Biochemist: This site on the DUF5069 domain-containing protein from a Poribacteria bacterium sets hydrophobic helices between acidic and basic loops. How does a 92-residue minibinder satisfy all that chemistry at once?

The target sequence: MNIRSPYDQLAGCTWFARIVDKIRRDQEGTLGEVYQEYLCNPSATDGLFLYFFDIDSDDLVDKVCEGLTDEELERWFLGLEEATPEMIRDWNNFGVTLGTKGPRARLKFEEALQTIYSGRDDPDVQTFYDLIDWDEGRFPNPKREQYFA

The starting binder: METPEEARAREIAERLLEIKERTEAMEGKSSGLRYPEQRAAYDFLIRRLGKVNPEAPLEELEALYAEVRGVFSTLRRSVYLYDNFGIRWDEQ

The two are predicted to dock like this:
């Protein structure tokens, strides 16, 4: 399954390449059932990304299913009202730190560690993005270094 | 045939009415509005958009849009984060 890391960018945004890959896999019939449940789910990170930029999931799905390339999707995204340089920076800062800040977000991260990451003690897995990369065999991901000086 | 200025005014008026409708839909449905900053932003948007005239001149529509767009963008994200993740935007 070739789903890009949460840290991979499209249009300068983390997570975006990952959603695009999931939609392409779903269109091909090759997206696993667990991934299908979370695809564009408003209670998960896909939904958080879409809502952060005020994107209707049907619009993104339609663009990907029309066969737009990554470059064409970038141009479409950068034409959106909410896709400003400031907003993209804010999203990246917020997204790459999910699980590390705020008592409620930290609690959710610790719950994930107890279920998905149970019994593993790797102090370098600090965020939801890291946890996904660990679960999918990309951890440690050298691409994360650009977001944490 | 619609002039470029008329097309722009119609587009902004449609966006303003959409913002009004989406803001109104928050009342009674979002617990994020319990916080003073979110409530104040909500009240501001309701007040400023309550008498929007979609036939107003382009200059007036542009000024109103410039006044409300950023407030709505911030409020929308704040309410979503709280409702779905229990996170206040400023507490992240």
């Amino acid at each position: 399954m070739n789903i890009r890391s949460p840290y991979d960018q499209l249009a300068g945004c983390t997570w975006f390449a990952r959603i695009v890959d999931k939609i392409r896999r779903d269109q091909e019939g090759t997206l696993g059932e667990v991934y299908q449940e979370y695809l564009c789910n408003p209670s998960a990170t896909d939904g958080l990304f879409l809502y952060f930029f005020d994107i209707d999931s049907d619009d993104l799905v339609d663009k990907v299913c029309e066969g737009l390339t990554d470059e064409e999707l970038e141009r479409w995204f950068l034409g959106l009202e909410e896709a400003t340089p400031e907003m993209i920076r804010d999203w990246n800062n917020f997204g790459v730190t999910l699980g590390t800040k705020g008592p409620r977000a930290r609690l959710k991260f610790e719950e994930a560690l107890q279920t998905i990451y149970s019994g593993r003690d790797d102090p370098d897995v600090q965020t939801f993005y890291d946890l996904i990369d660990w679960d999918e065999g990309r951890f440690p991901n050298p691409k994360r270094e650009q977001y944490f000086a | 045939m619609e002039t470029p200025e008329e097309a722009r005014a119609r587009e902004i008026a449609e966006r303003l009415l959409e913002i009004k409708e989406r803001t109104e839909a928050m009342e009674g449905k979002s617990s994020g509005l319990r916080y003073p900053e979110q409530r104040a932003a909500y009240d501001f948007l309701i007040r400023r958009l309550g008498k929007v005239n979609p036939e107003a001149p382009l200059e007036e529509l542009e000024a109103l849009y410039a006044e409300v767009r950023g407030v709505f963008s911030t409020l929308r994200r704040s309410v979503y984060l709280y409702d779905n993740f229990g996170i206040r935007w400023d507490e992240q």

Structural biologist: Initially, its helix 3 lies along target L48, Y51 and F52, its arginines meet target D54, E81 and E82, and its tail reaches target F94 and A105. Every structure and outcome here is computed, with no experimental confirmation. Each step is compared with the reference, the best design so far.

Biochemist: Binder I87, in the tail, rests on target A105. What happens to binding with I87->W?

Structural biologist: Predicted binding stays put, so I87 remains. The tryptophan adds target F94, L98, K101 and G102, with a hydrogen bond to the K101 backbone. Binder R77 loses its salt bridge to target E82, which may offset that.

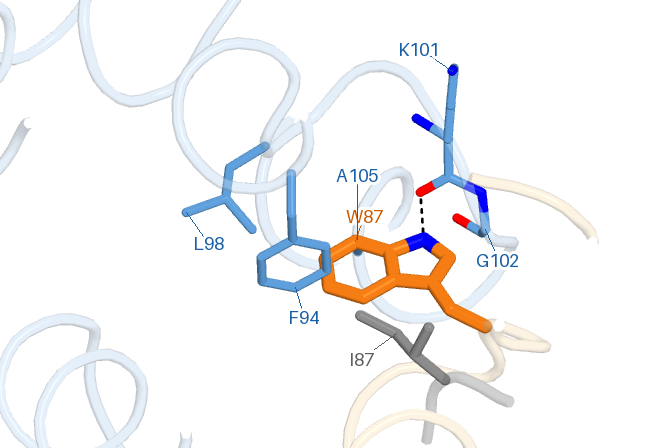
I87->W near target F94, L98, K101, G102 and A105, with the old side chain gray, the new one orange and target residues blue. Dashes in these pictures mark polar contacts in a single prediction; the text goes by what most predictions agree on, which may be fewer bonds.

Biochemist: Binder Q92 ends the tail against target F94. Is Q92->H a stronger or weaker binder?

Structural biologist: Neither, it is predicted to be about on par, and Q92 stays. Histidine finds the same partner and nothing more.

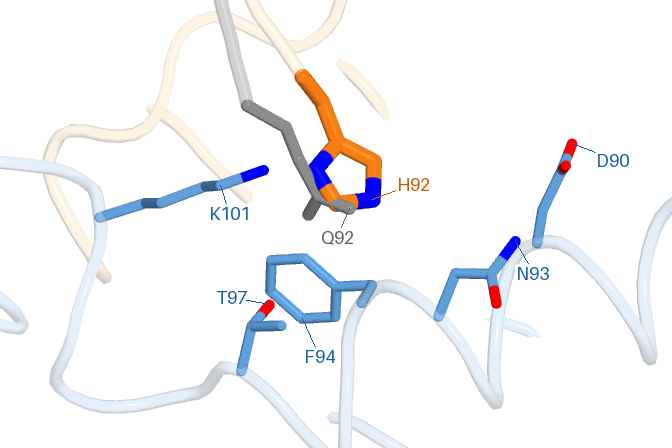
Q92->H near target N93, F94 and K101, with the old binder overlaid on the new pose.

Biochemist: Binder R76, on helix 3, pairs with target D54 and E82, lies against Y51 and hydrogen-bonds to the Y51 and F52 backbone. Is R76->T a good idea or a bad one?

Structural biologist: Bad; predicted binding drops sharply, and we keep R76. The binder can no longer be placed reliably. Threonine presumably lacks the reach and charge to join those groups.

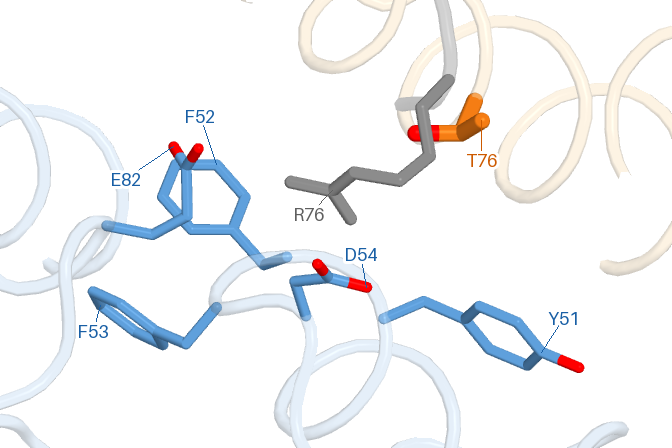
R76->T near target Y51, F52, D54 and E82.

Biochemist: Its neighbor, binder R77, contacts target F52 and M87 and forms a salt bridge with E82. True or false: R77->F favors binding.

Structural biologist: True, with a large predicted gain, and this becomes the reference. The ring nestles among target L48, Y51, F52 and F94, while binder R15 switches from target E81 to E82. Burying an aromatic in that hydrophobic patch apparently outweighs both the lost bridge and a new approach of binder E18 to the like-charged target D54.

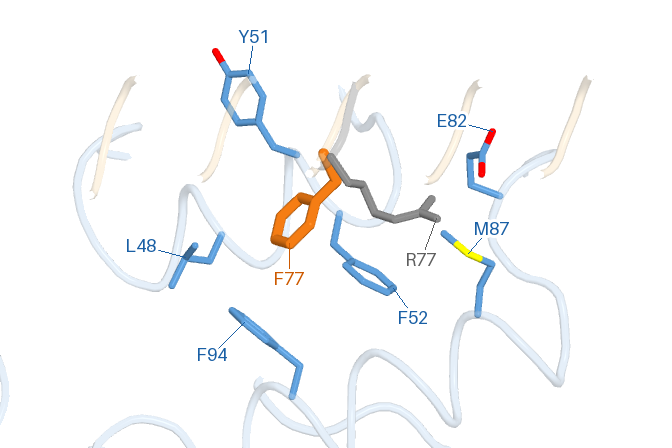
R77->F near target L48, Y51, F52, E82, M87 and F94.

Biochemist: Binder R76 still holds target D54, E82 and the Y51 and F52 backbone. Could R76->W cost some grip?

Structural biologist: Yes, the modelled grip loosens greatly, so R76 stays. Again no trustworthy pose emerges. Small and large neutral replacements both fail, suggesting a need for arginine's charge and hydrogen-bond donors.

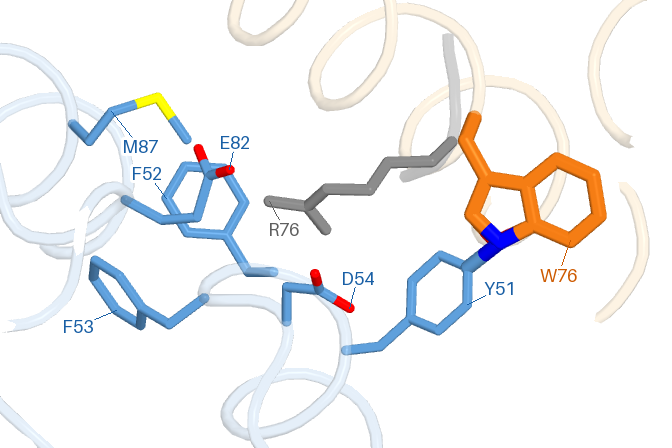
R76->W near target Y51, F52, D54 and E82.

Biochemist: In this reference, binder I87 touches target R104 and A105. What does I87->W do here?

Structural biologist: Predicted binding increases, and the substitution is carried forward. The indole keeps those partners and adds target L98 and K108, plausibly covering nonpolar parts of the basic side chains. It sits differently than before F77 arrived, so a neutral substitution can deserve retesting in a new background.

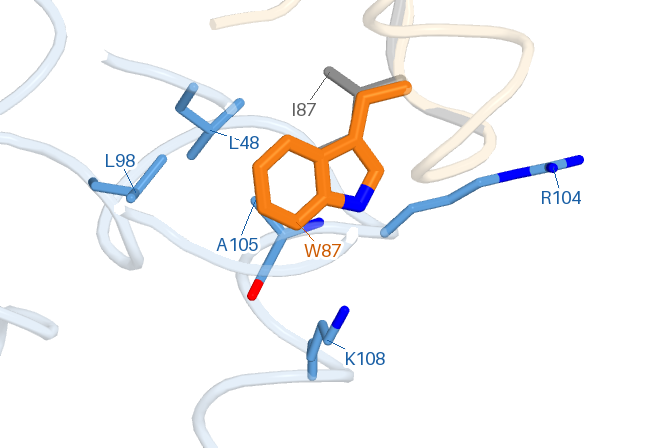
I87->W near target L98, R104, A105 and K108.

Biochemist: Binder R22, on helix 1, forms a salt bridge with target D54. Is R22->N stronger or weaker?

Structural biologist: Much weaker in the prediction, so R22 remains. Asparagine makes no lasting contact, and binder R76 loses its bridge to target E82 and its bond to the F52 backbone. The two arginines seem to work as a network.

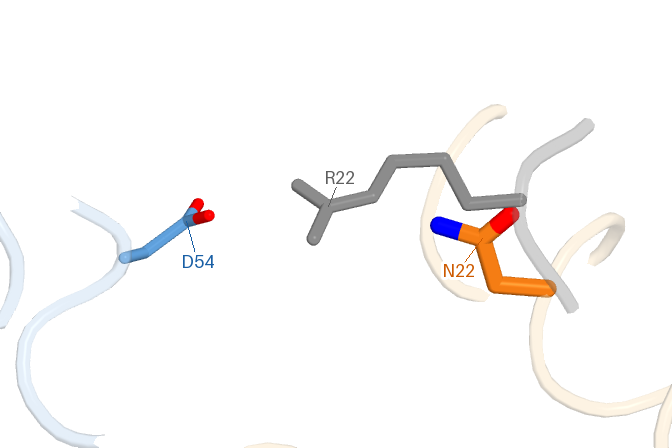
R22->N near target D54.

Biochemist: Binder F77 sits among target L48, Y51, F52 and F94. Is F77->I a good or bad idea?

Structural biologist: Bad; predicted affinity falls steeply, and F77 stays. Isoleucine reaches only target F52 and M87, as arginine did, and binder Y80 loses contacts with target P42, G47 and the L48 backbone. Hydrophobicity alone seems insufficient without the ring's size and flat shape.

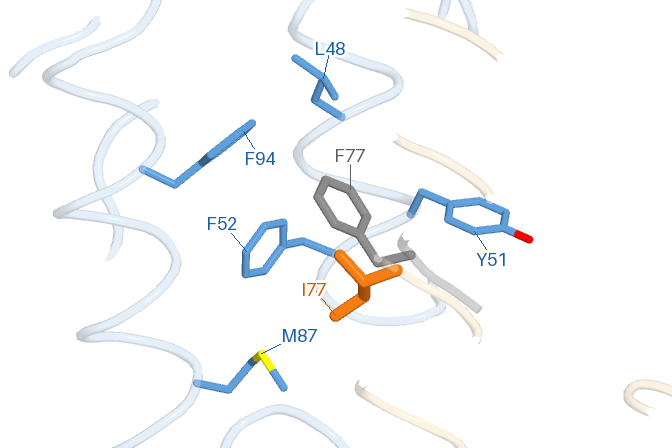
F77->I near target L48, Y51, F52, M87 and F94.

Biochemist: Binder Q92 still leans on target F94. True or false: Q92->F favors binding.

Structural biologist: True, predicted binding improves, giving a new reference. Phenylalanine adds target K101, G102 and A105, and binder E91 now meets target P103. A larger, nonpolar ring probably settles here better than glutamine or histidine, though histidine was tried in an earlier background.

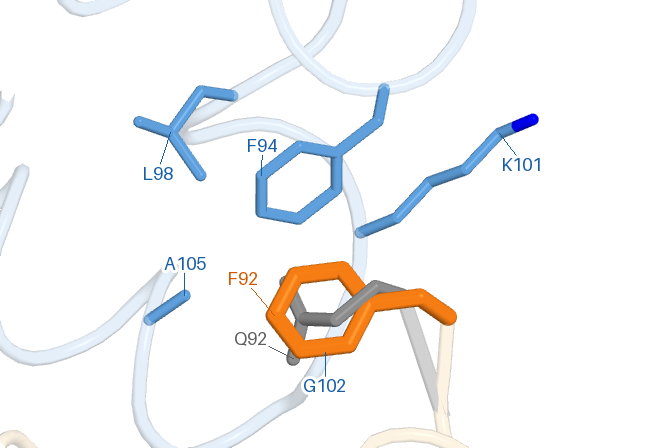
Q92->F near target F94, K101, G102 and A105.

Biochemist: Binder F85, at the end of helix 3, covers target S43, A44 and L48. Could F85->Y cost some grip?

Structural biologist: No, the computed grip is about as before, and we keep F85. Tyrosine retains target L48 and hydrogen-bonds to the S43 and A44 backbone. Those bonds may merely repay the cost of stripping water from the hydroxyl.

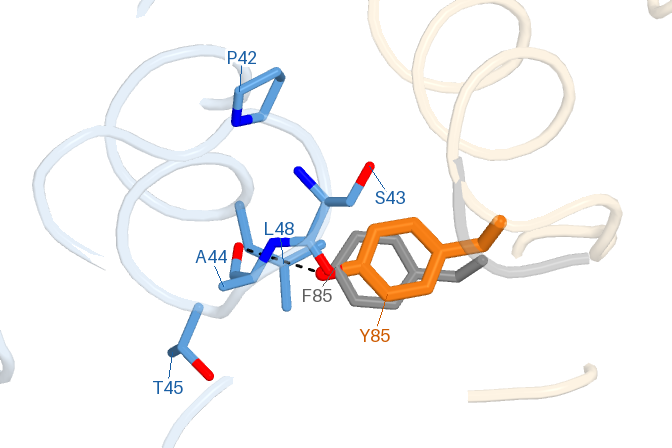
F85->Y near target S43, A44 and L48.

Biochemist: Binder Y65, on helix 3, lies against target E81 and hydrogen-bonds to it. What happens with Y65->L?

Structural biologist: Predicted binding barely moves, and the reference stands. Leucine has no steady partner, and binder R69 loses its bond to the target E81 backbone. These contacts appear dispensable.

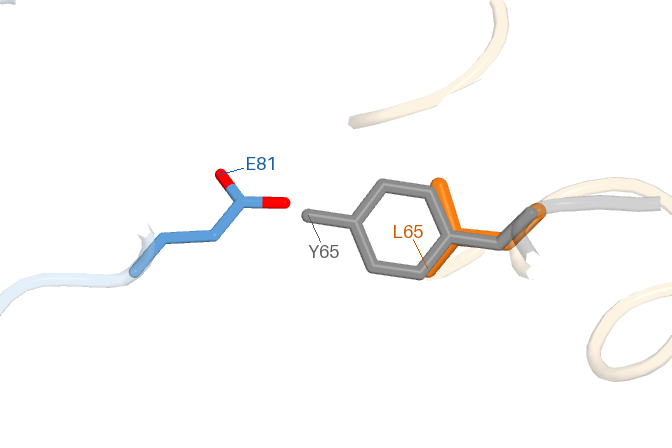
Y65->L near target E81.

Biochemist: Binder N84, on helix 3, only grazes target P42 and S43. Is N84->Q stronger or weaker?

Structural biologist: About on par in the prediction, so N84 stays. The longer amide reaches target P42 and hydrogen-bonds to S43. Binder E91 gains backbone bonds, while binder F85 loses target A44 and binder W87 loses target L98, perhaps an even trade.

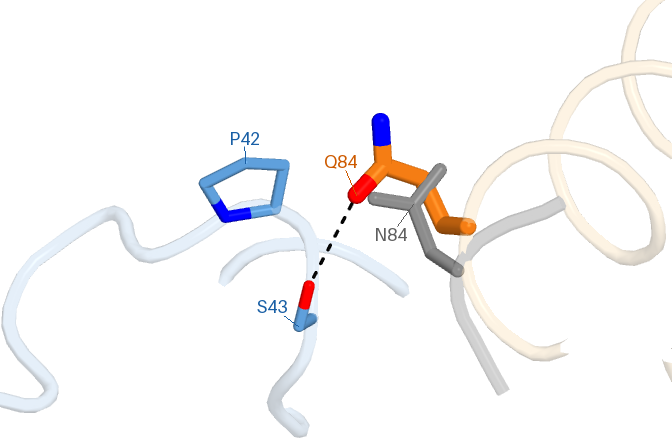
N84->Q near target P42 and S43.

Biochemist: Binder E91, in the tail, rests against target P103. Is E91->F a good idea or a bad one?

Structural biologist: Bad; predicted binding drops heavily, and E91 remains. The ring finds no stable contact, binder W89 leaves target F52, and binder F92 leaves target K101 and G102. The tail seems to be displaced, though the contacts don't show why.

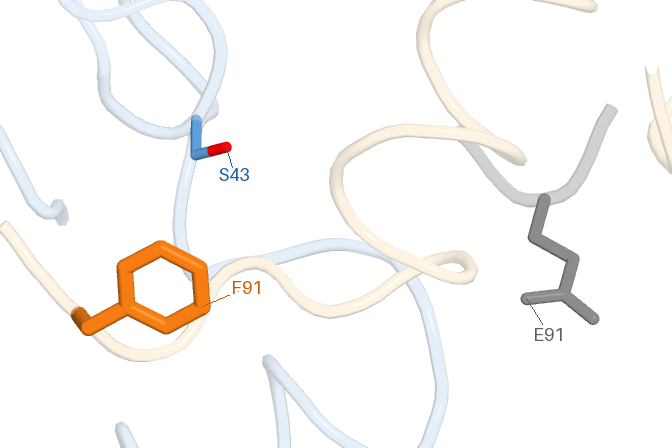
E91->F with target S43, the old binder overlaid on the new pose.

Biochemist: Back to binder N84, just brushing target P42 and S43. True or false: N84->S favors binding.

Structural biologist: False; predicted binding is essentially unaffected, and the reference holds. Serine skims the same residues, so shortening this side chain probably sacrifices little.

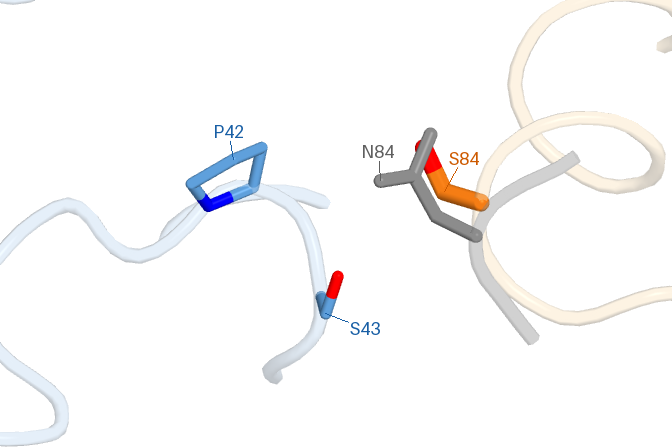
N84->S near target P42 and S43.

Biochemist: Could N84->V, replacing that light polar contact with a hydrophobic one, cost some grip?

Structural biologist: No, the modelled grip holds steady, and N84 stays. Valine touches target S43, while neighboring contacts come and go. With glutamine, serine and valine all tolerated, this position looks peripheral.

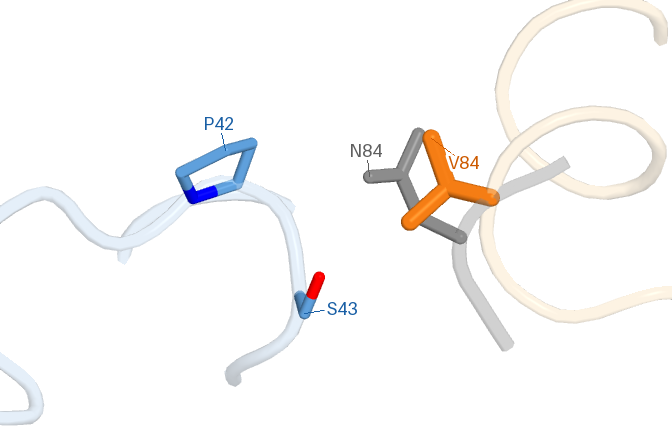
N84->V near target P42 and S43.

Biochemist: Binder F85 still covers target S43, A44 and L48. What happens with F85->M?

Structural biologist: Predicted binding decreases, so F85 stays. Methionine keeps only target S43; binder Y80 loses its bond to the target L48 backbone, and binder W89 loses target F52. Since tyrosine is tolerated, an aromatic ring reaching L48 seems to matter.

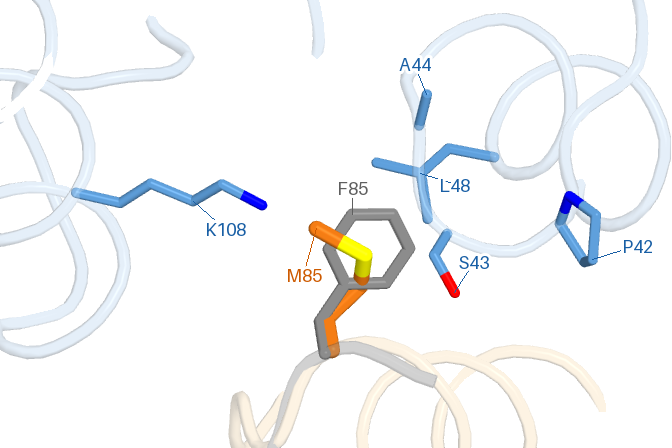
F85->M near target S43, A44 and L48.

Biochemist: Which design comes out best overall?

Structural biologist: The one carrying R77->F, I87->W and Q92->F. It is predicted to bind far better than the start, with a confidently modelled interface.

Its sequence: METPEEARAREIAERLLEIKERTEAMEGKSSGLRYPEQRAAYDFLIRRLGKVNPEAPLEELEALYAEVRGVFSTLRFSVYLYDNFGWRWDEF

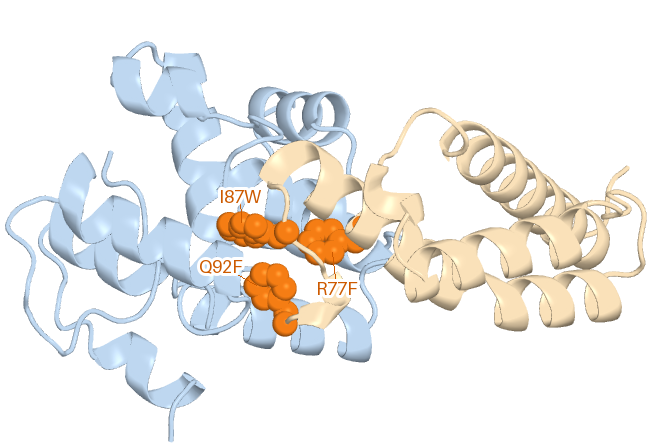
The final complex, with the target pale blue, the binder pale orange and the side chains that differ from the start as orange spheres.

Biochemist: So what does this target want from a binder?

Structural biologist: The predictions favor arginines at binder 22 and 76, both facing target D54, with R76 also holding target E82 and the nearby backbone. Beside them, they favor phenylalanine at binder 77 for the target's L48, Y51, F52 and F94 patch, and phenylalanine or tyrosine at binder 85. In the tail, binder W87 and F92 suit the surface around target A105. Binder Y80 and W89 make contacts too, but their importance is untested, while binder 65 and 84 tolerate the changes tried.

The predictions argue against neutral replacements for those two arginines, nonaromatic side chains at binder 77 and 85, and phenylalanine at binder 91. Extra contacts alone do not guarantee a predicted gain, so check what the neighbors lose.